# An antibody Fv against a bacterial VOC domain-containing protein

Our target was a bacterial VOC domain-containing protein: MFEERVKNLAGIDVPDLPPICQIGMVVPDLKEGARFYRMLLGISKWYCPVIKEFSCRFRGRPIDISVDIAVGYSGKTQVELIQYHGSDDNIYRAHPGEAGFGFHHFGVVVGNLEKSLETMSSLGIAPLQEGTLTYAGGGTTRFAYLDTMAKAGMILELIETKAFGFNLGMPRWLVSLGRITGDTVSVEAFKGGRS

Our starting binder was this antibody Fv: VH: QVQLQHSGGGLEQPGGSLRISCAASGFSVSDSEMSWVRQAPGKGLQWVSTISGKGGSTHYADSVRGRFTVSRDTSKNMVYLQMNSLRVEDTALYYCVKYDDYGEFWGQGTLVTVSS VL: DIQMTQSPATLSVSPGETVTLSCRASQSISHYLAWYRHKAGQAPMILVSGALSRASGAPARFSGSGYGTEFTLTITSLQSEDFAVYYCLQYDSNPYTFGQGTKVEVK

Co-folded model of the target and the binder:
Amino acid sequence: MFEERVKNLAGIDVPDLPPICQIGMVVPDLKEGARFYRMLLGISKWYCPVIKEFSCRFRGRPIDISVDIAVGYSGKTQVELIQYHGSDDNIYRAHPGEAGFGFHHFGVVVGNLEKSLETMSSLGIAPLQEGTLTYAGGGTTRFAYLDTMAKAGMILELIETKAFGFNLGMPRWLVSLGRITGDTVSVEAFKGGRS
Amino acid sequence: QVQLQHSGGGLEQPGGSLRISCAASGFSVSDSEMSWVRQAPGKGLQWVSTISGKGGSTHYADSVRGRFTVSRDTSKNMVYLQMNSLRVEDTALYYCVKYDDYGEFWGQGTLVTVSS
Amino acid sequence: DIQMTQSPATLSVSPGETVTLSCRASQSISHYLAWYRHKAGQAPMILVSGALSRASGAPARFSGSGYGTEFTLTITSLQSEDFAVYYCLQYDSNPYTFGQGTKVEVK
């Protein structure tokens, strides 16, 4: 019951999370997704990170999947399109509706993922899927999708992105710079995780 | 509906070899992380080895590394533990364990006795 | 290797009591901690995974907590089947390691 959810939060220190900055979508194909959300949201520039390594755990155990990602921006809000590959169970199968794609999660960029996870643990909230992406230029993203669908009706993702050992987040200027450094490519040039 | 059936236990001498087996049903061994866990008489649980799902990566406790080999046969849906250079301290009840999203499944165990 | 230390070694209690078992890791294992109940003559039964998540089929009276190096298992209203040995397991890094166990016995 909703009243029980409110009572369960009473007397607990509320986490001081940064603002929601990302809306994540699961799509069956990145290029089709980019075209669709260009028409719906007006987002015409899409950046695909060049992923060198992807590792993740689902329910605490390693799984064998891969992801192709495209990001675009609506103002300061990042819209992330995810096309996953592989047959192992994973978080990207969990979304509203029956179509097999669509809205998936809200994301926040945190300063210290370990501290944020410890705080969420004190509230009884555990990650459901977590892992690391390593990009061609050596940047990394650590992520954790929290087990929040039943409790809150949504998936919340905590994200920690580092370049050169510093937490720089994922602002548009940094992502667009990746086109020059080779860390991102346009969605039109993207070839996917297949060799 | 998941079931794990053990076979291959028994008595061996120190320095000998033995292969124990776990027959799986209700899932494919190529899709799940599988482990061997043992309990020596009067002792606690000890993790022995793990074979990962699709990658087939293997890991071993220090006490068995170089002597034991975990493997699987996906056509027969079997997981094996080949135990070489057996020692008296390898005497234990050996369990085969399957992990998945919804919990764990344990076999009944098979006894391995190493004595001269 | 990560050492897992359980306390107390033995706990003598009556049916219906609430008890708390402790498990300490020699280094941070984040939330990668599982709890097991092991009754003589049976295979071990997982109770909690991910430090917090009650396993499918585990009775509602079991709950876990902790993060990093300190973890607890709470059993409310002990039942007759709960007089057993309890183990924690870290699965953050290989080799995975069990604690030495806590025996819960009838007072």

The site centered on a target loop, R59 to P62, and the adjoining strand residue R57. It also took in a helix bearing E114, L117, E118 and S121, the loop from G124 to P127, the strand residue E130, and D64, S87 and D88.

Binder residues carry H: or L: for the heavy or light chain, and target residues have no prefix. Numbering is sequential along each chain and follows no antibody scheme. Every structure and outcome here was computed, and none was confirmed by experiment. Each design was built on, and compared with, the best one so far, which we'll call the working design.

## The tyrosines around R57 and R61

We began with H:Y99L/L:Y32L. H:Y99, in CDR-H3, lay against R61, while L:Y32, in CDR-L1, rested on R57, G60 and E130 and hydrogen-bonded to E130. The pair made predicted binding much weaker. No reliable pose emerged, so we could not read new contacts. Leucine has neither a flat ring to lay against arginine nor a hydroxyl for glutamate, and either loss may have mattered.

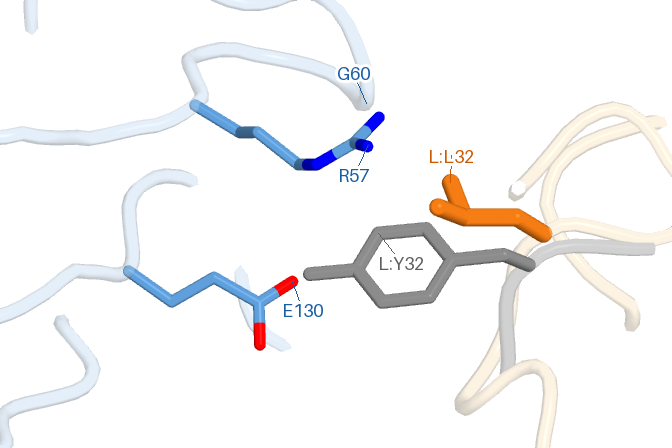
L:Y32L beside R57, G60 and E130, with the old side chain in gray, the new one in orange and target residues in blue. These views use one predicted model apiece and draw its polar contacts as dashes; the discussion ignores those that don't recur across predictions.

Next came H:E33W/L:Y32F/L:Y91N/L:Y96H. H:E33, in CDR-H1, formed a salt bridge with R61. In CDR-L3, L:Y91 leaned on G60 and R61 and made a backbone hydrogen bond to R57, while L:Y96 only grazed R61. The binder bearing these replacements underperformed the working design in the prediction, and its placement was uncertain. Losing both a charge partner for R61 and the L:Y32 hydroxyl that could bond to E130 was a plausible cause.

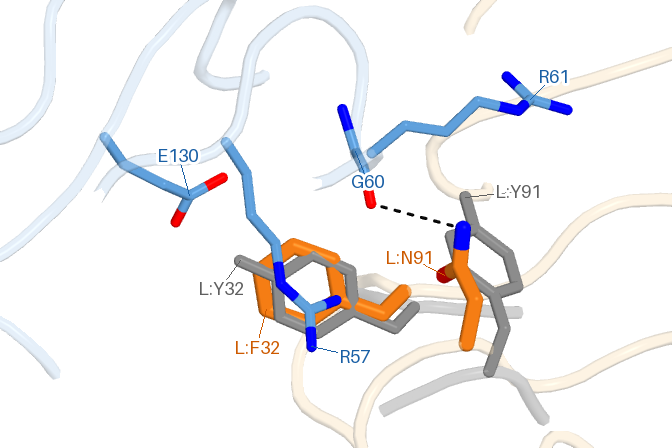
L:Y32F and L:Y91N with target residues R57, G60, R61 and E130.

H:Y99T/L:L52P changed the ring against R61 together with a CDR-L2 leucine that touched S121, G124 and A126. Relative to the working design, predicted binding deteriorated, again without a trustworthy pose. Threonine was probably too short to cover the arginine, and proline may have distorted CDR-L2.

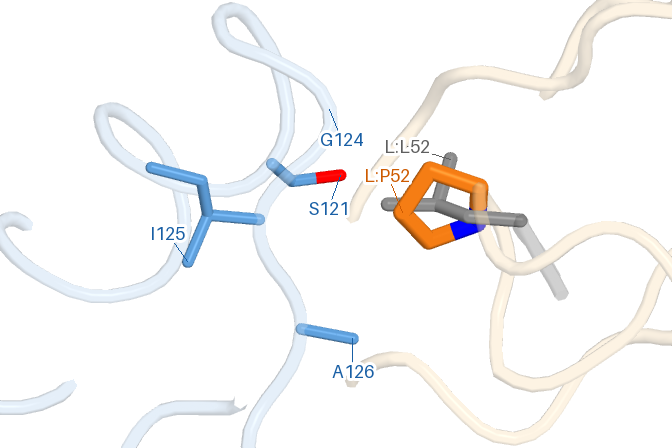
L:L52P near target residues S121, G124, I125 and A126.

H:Y99Q/L:Y91D replaced two tyrosines that flanked R61. This variant was predicted to be a much weaker binder, and could not be placed with confidence. An aspartate near arginines looks attractive on paper, but these polar groups apparently could not substitute for the rings.

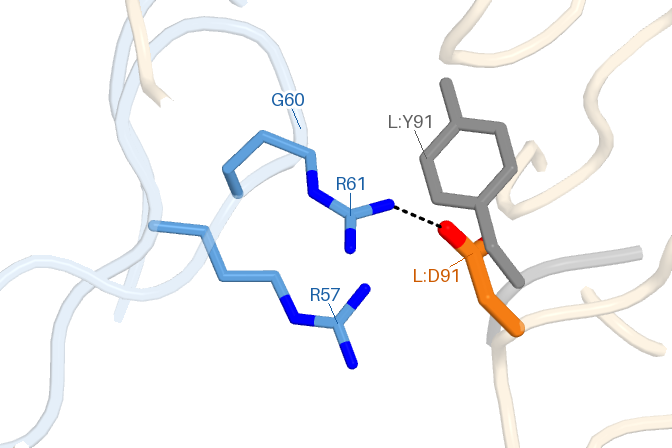
L:Y91D with target residues R57, G60 and R61.

H:E33W/L:Y91H/L:D92E/L:Y96S altered the salt bridge and two tyrosines at R61, along with L:D92, which made a backbone hydrogen bond to R57. Together they made computed binding far weaker, leaving no dependable pose. Stripping charge and aromatic surface from around R61 may explain it, though we could not single out one replacement.

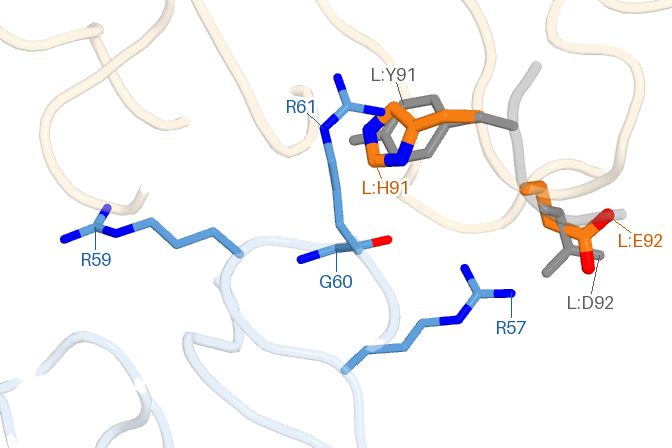
L:Y91H and L:D92E beside R57, R59, G60 and R61.

Then came H:Y99F alone, which removed just the hydroxyl from the ring lying on R61. This binder was predicted to underperform the working design, and its pose was unresolved. So a ring alone was not enough. The hydroxyl may have supported the local structure, but the starting contacts showed no specific role for it.

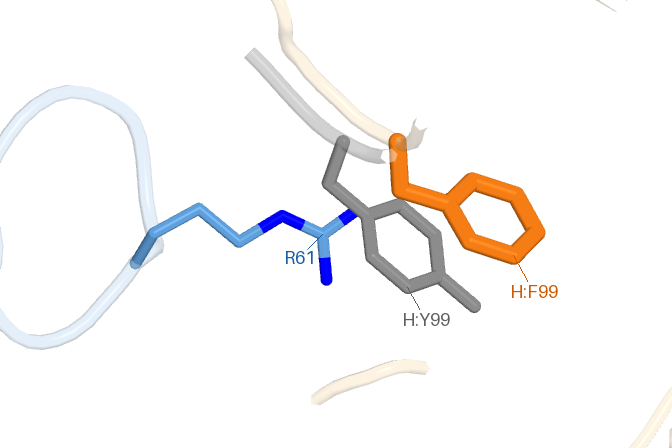
H:Y99F next to the target's R61.

## Light-chain CDRs and their neighbors

L:L52I exchanged the leucine against S121, G124 and A126 for its isomer. Predicted binding improved, and this became the working design. The isoleucine kept G124 and A126 but no longer packed against S121. Branching closer to the backbone may have fitted this small-residue surface better, although the contacts alone did not explain the gain.

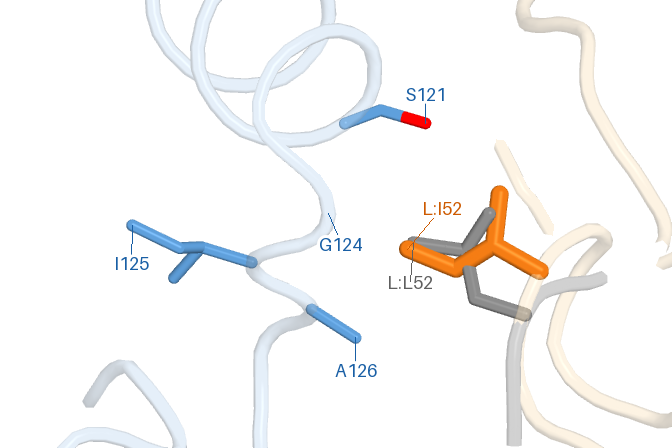
L:L52I with target residues S121, G124, I125 and A126.

L:Y96W enlarged the ring that grazed R61. The variant was expected to bind about as well as the working design, so it was not carried forward. The tryptophan made no persistent target contact, while elsewhere H:Y102 gained a hydrogen bond to R59. Position L:96 seemed peripheral enough to tolerate the extra bulk.

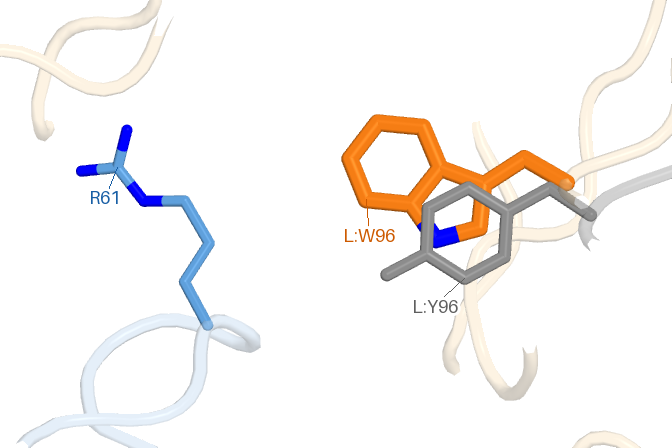
L:Y96W near the target's R61.

In H:Y102E/L:H31N/L:Y32E/L:Y96D, the outer two positions had only brushed R59 and R61, respectively. L:H31 had rested on P127 and, like L:Y32, hydrogen-bonded to E130. The combination made predicted binding much weaker and gave no credible pose. Putting a glutamate where L:Y32 had met E130 probably set like charges against each other, on top of the loss of several rings.

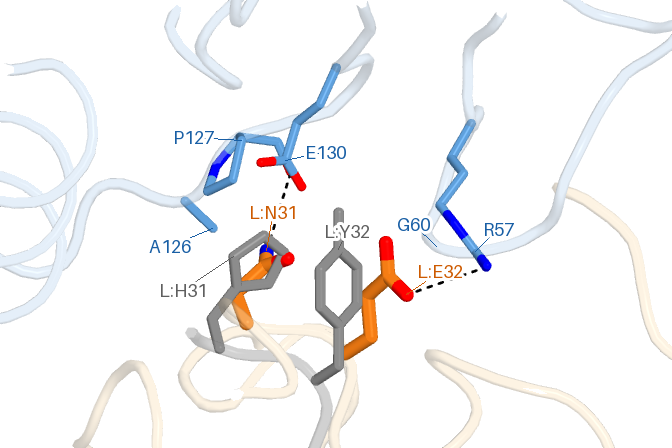
L:Y32E and L:H31N with R57, G60, A126, P127 and E130.

L:S53V/L:Y96Q changed two marginal residues, a CDR-L2 serine just reaching A126 and the tyrosine grazing R61. This binder outperformed the working design in the prediction, and both replacements were kept. The new side chains touched the same residues just as lightly. Valine might suit the nonpolar A126, but the contacts offered no clear explanation, and neither replacement was tested alone.

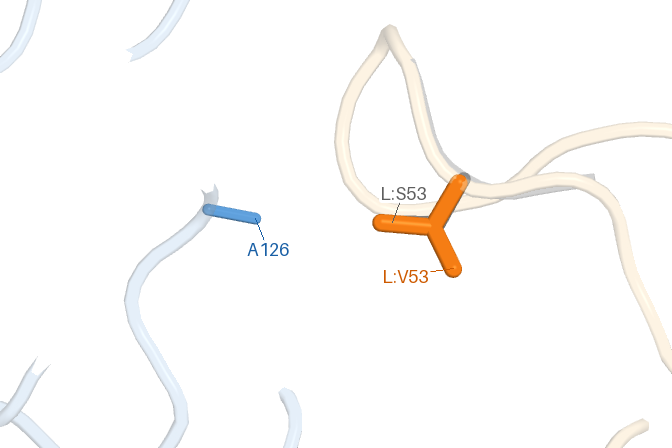
L:S53V beside the target's A126.

## CDR-H3 and the arginine loop

We then came to H:D101G/H:G103D/L:D92N/L:Q96W. In the working design, H:D101 lay against R59 and formed a salt bridge with it, but also sat near the like-charged D89. H:G103 had no lasting contact, L:D92 had its backbone bond to R57, and L:Q96 skimmed R61. Modelled binding improved, and all four replacements entered the working design.

H:G101 now made a backbone hydrogen bond to R61, and H:Y102 gained one to the backbone of P127. H:D103, L:N92 and L:W96 only lightly touched R59, R57 and R61, respectively. L:Y91 lost its hold on R57 and G60. Glycine may have let CDR-H3 settle differently while relieving repulsion from D89, but the credit belonged to the set.

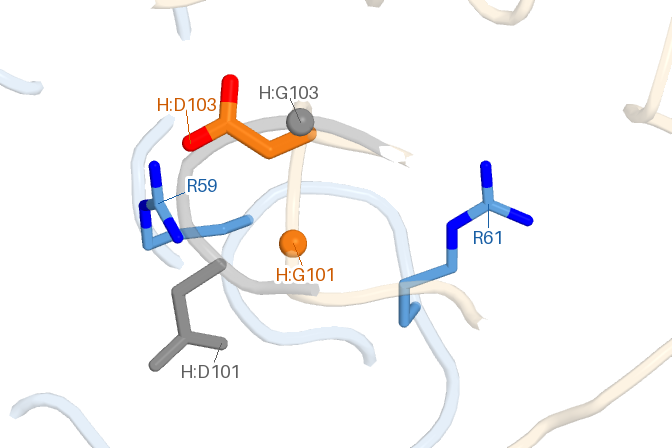
H:D101G and H:G103D near R59 and R61, with the old binder laid onto the new pose.

H:Y102S/L:Y32H followed. H:Y102 now covered R59 and G60 besides bonding to P127, and L:Y32 lay on R57 and E130, hydrogen-bonding to the latter. This variant was predicted to be a weaker binder. The serine scarcely reached R59. The histidine kept R57 and the hydrogen bond but no longer packed on E130. H:G101 lost its bond to R61, and new packing by L:Y91 on G60 and L:W96 on R61 apparently could not compensate for the smaller side chains.

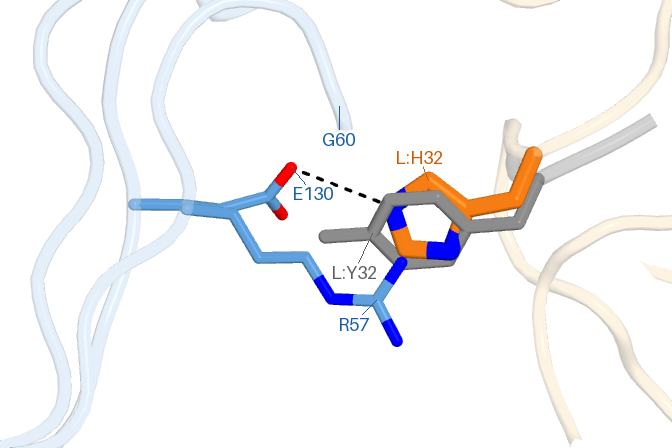
L:Y32H with target residues R57, G60 and E130.

H:G101N/H:Y102L changed the glycine bonded to R61 and the tyrosine spanning R59, G60 and P127. These replacements made predicted binding weaker. Both new residues packed against R59, and L:Y91 regained G60, but the hydrogen bonds to R61 and P127 were gone. Nonpolar bulk seemed a poor trade for those bonds.

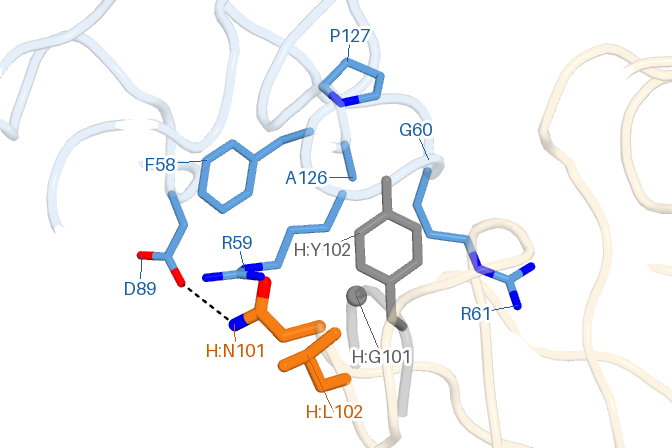
H:Y102L and H:G101N among F58, R59, G60, R61, D89, A126 and P127.

H:E33A/H:G101E/L:Y32H/L:I52L altered a salt bridge and a backbone bond to R61, the ring on R57 and E130, and the isoleucine on G124 and A126. This binder was predicted to fall far short of the working design, with no convincing pose. Disturbing several parts of the interface at once was probably too much, and restoring an acid at H:101 may have revived repulsion from D89.

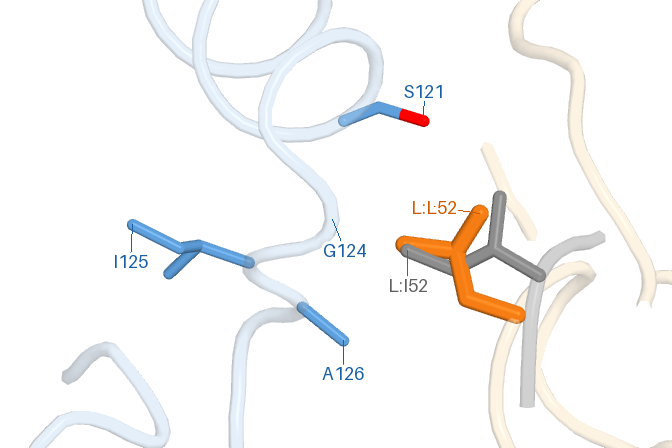
L:I52L near target residues S121, G124, I125 and A126.

## What this target wants

The best design carried H:D101G/H:G103D/L:L52I/L:S53V/L:D92N/L:Y96W: VH: QVQLQHSGGGLEQPGGSLRISCAASGFSVSDSEMSWVRQAPGKGLQWVSTISGKGGSTHYADSVRGRFTVSRDTSKNMVYLQMNSLRVEDTALYYCVKYDGYDEFWGQGTLVTVSS VL: DIQMTQSPATLSVSPGETVTLSCRASQSISHYLAWYRHKAGQAPMILVSGAIVRASGAPARFSGSGYGTEFTLTITSLQSEDFAVYYCLQYNSNPWTFGQGTKVEVK

Its modelled interface was confident, and its predicted binding was far better than that of the starting design.

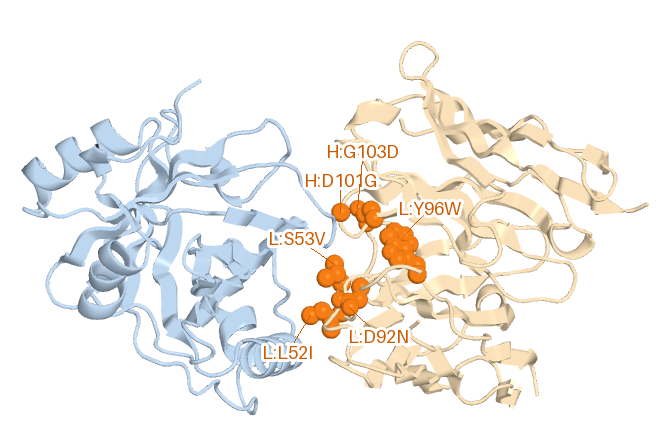
The final complex, with the target in pale blue, the binder in pale orange and side chains that differ from the start as orange spheres.

The predictions favored surrounding R61 with the acids H:E33 and H:E104 and the tyrosines H:Y99 and L:Y91. They also favored glycine at H:101 beside a tyrosine at H:102, which reached across R59 and G60 to P127. At E130 they favored ring-bearing hydrogen-bond donors, L:H31 and L:Y32, and against G124 and A126, isoleucine at L:52. The framework residues L:G66 and L:Y67 held the helix in both the starting and final models, though neither was varied.

Position L:96 had room for variation. The predictions argued against even phenylalanine at H:99 and, less directly because replacements came in groups, against removing the H:E33 charge, shrinking the central tyrosines, putting proline at L:52, or placing acids opposite E130 or D89.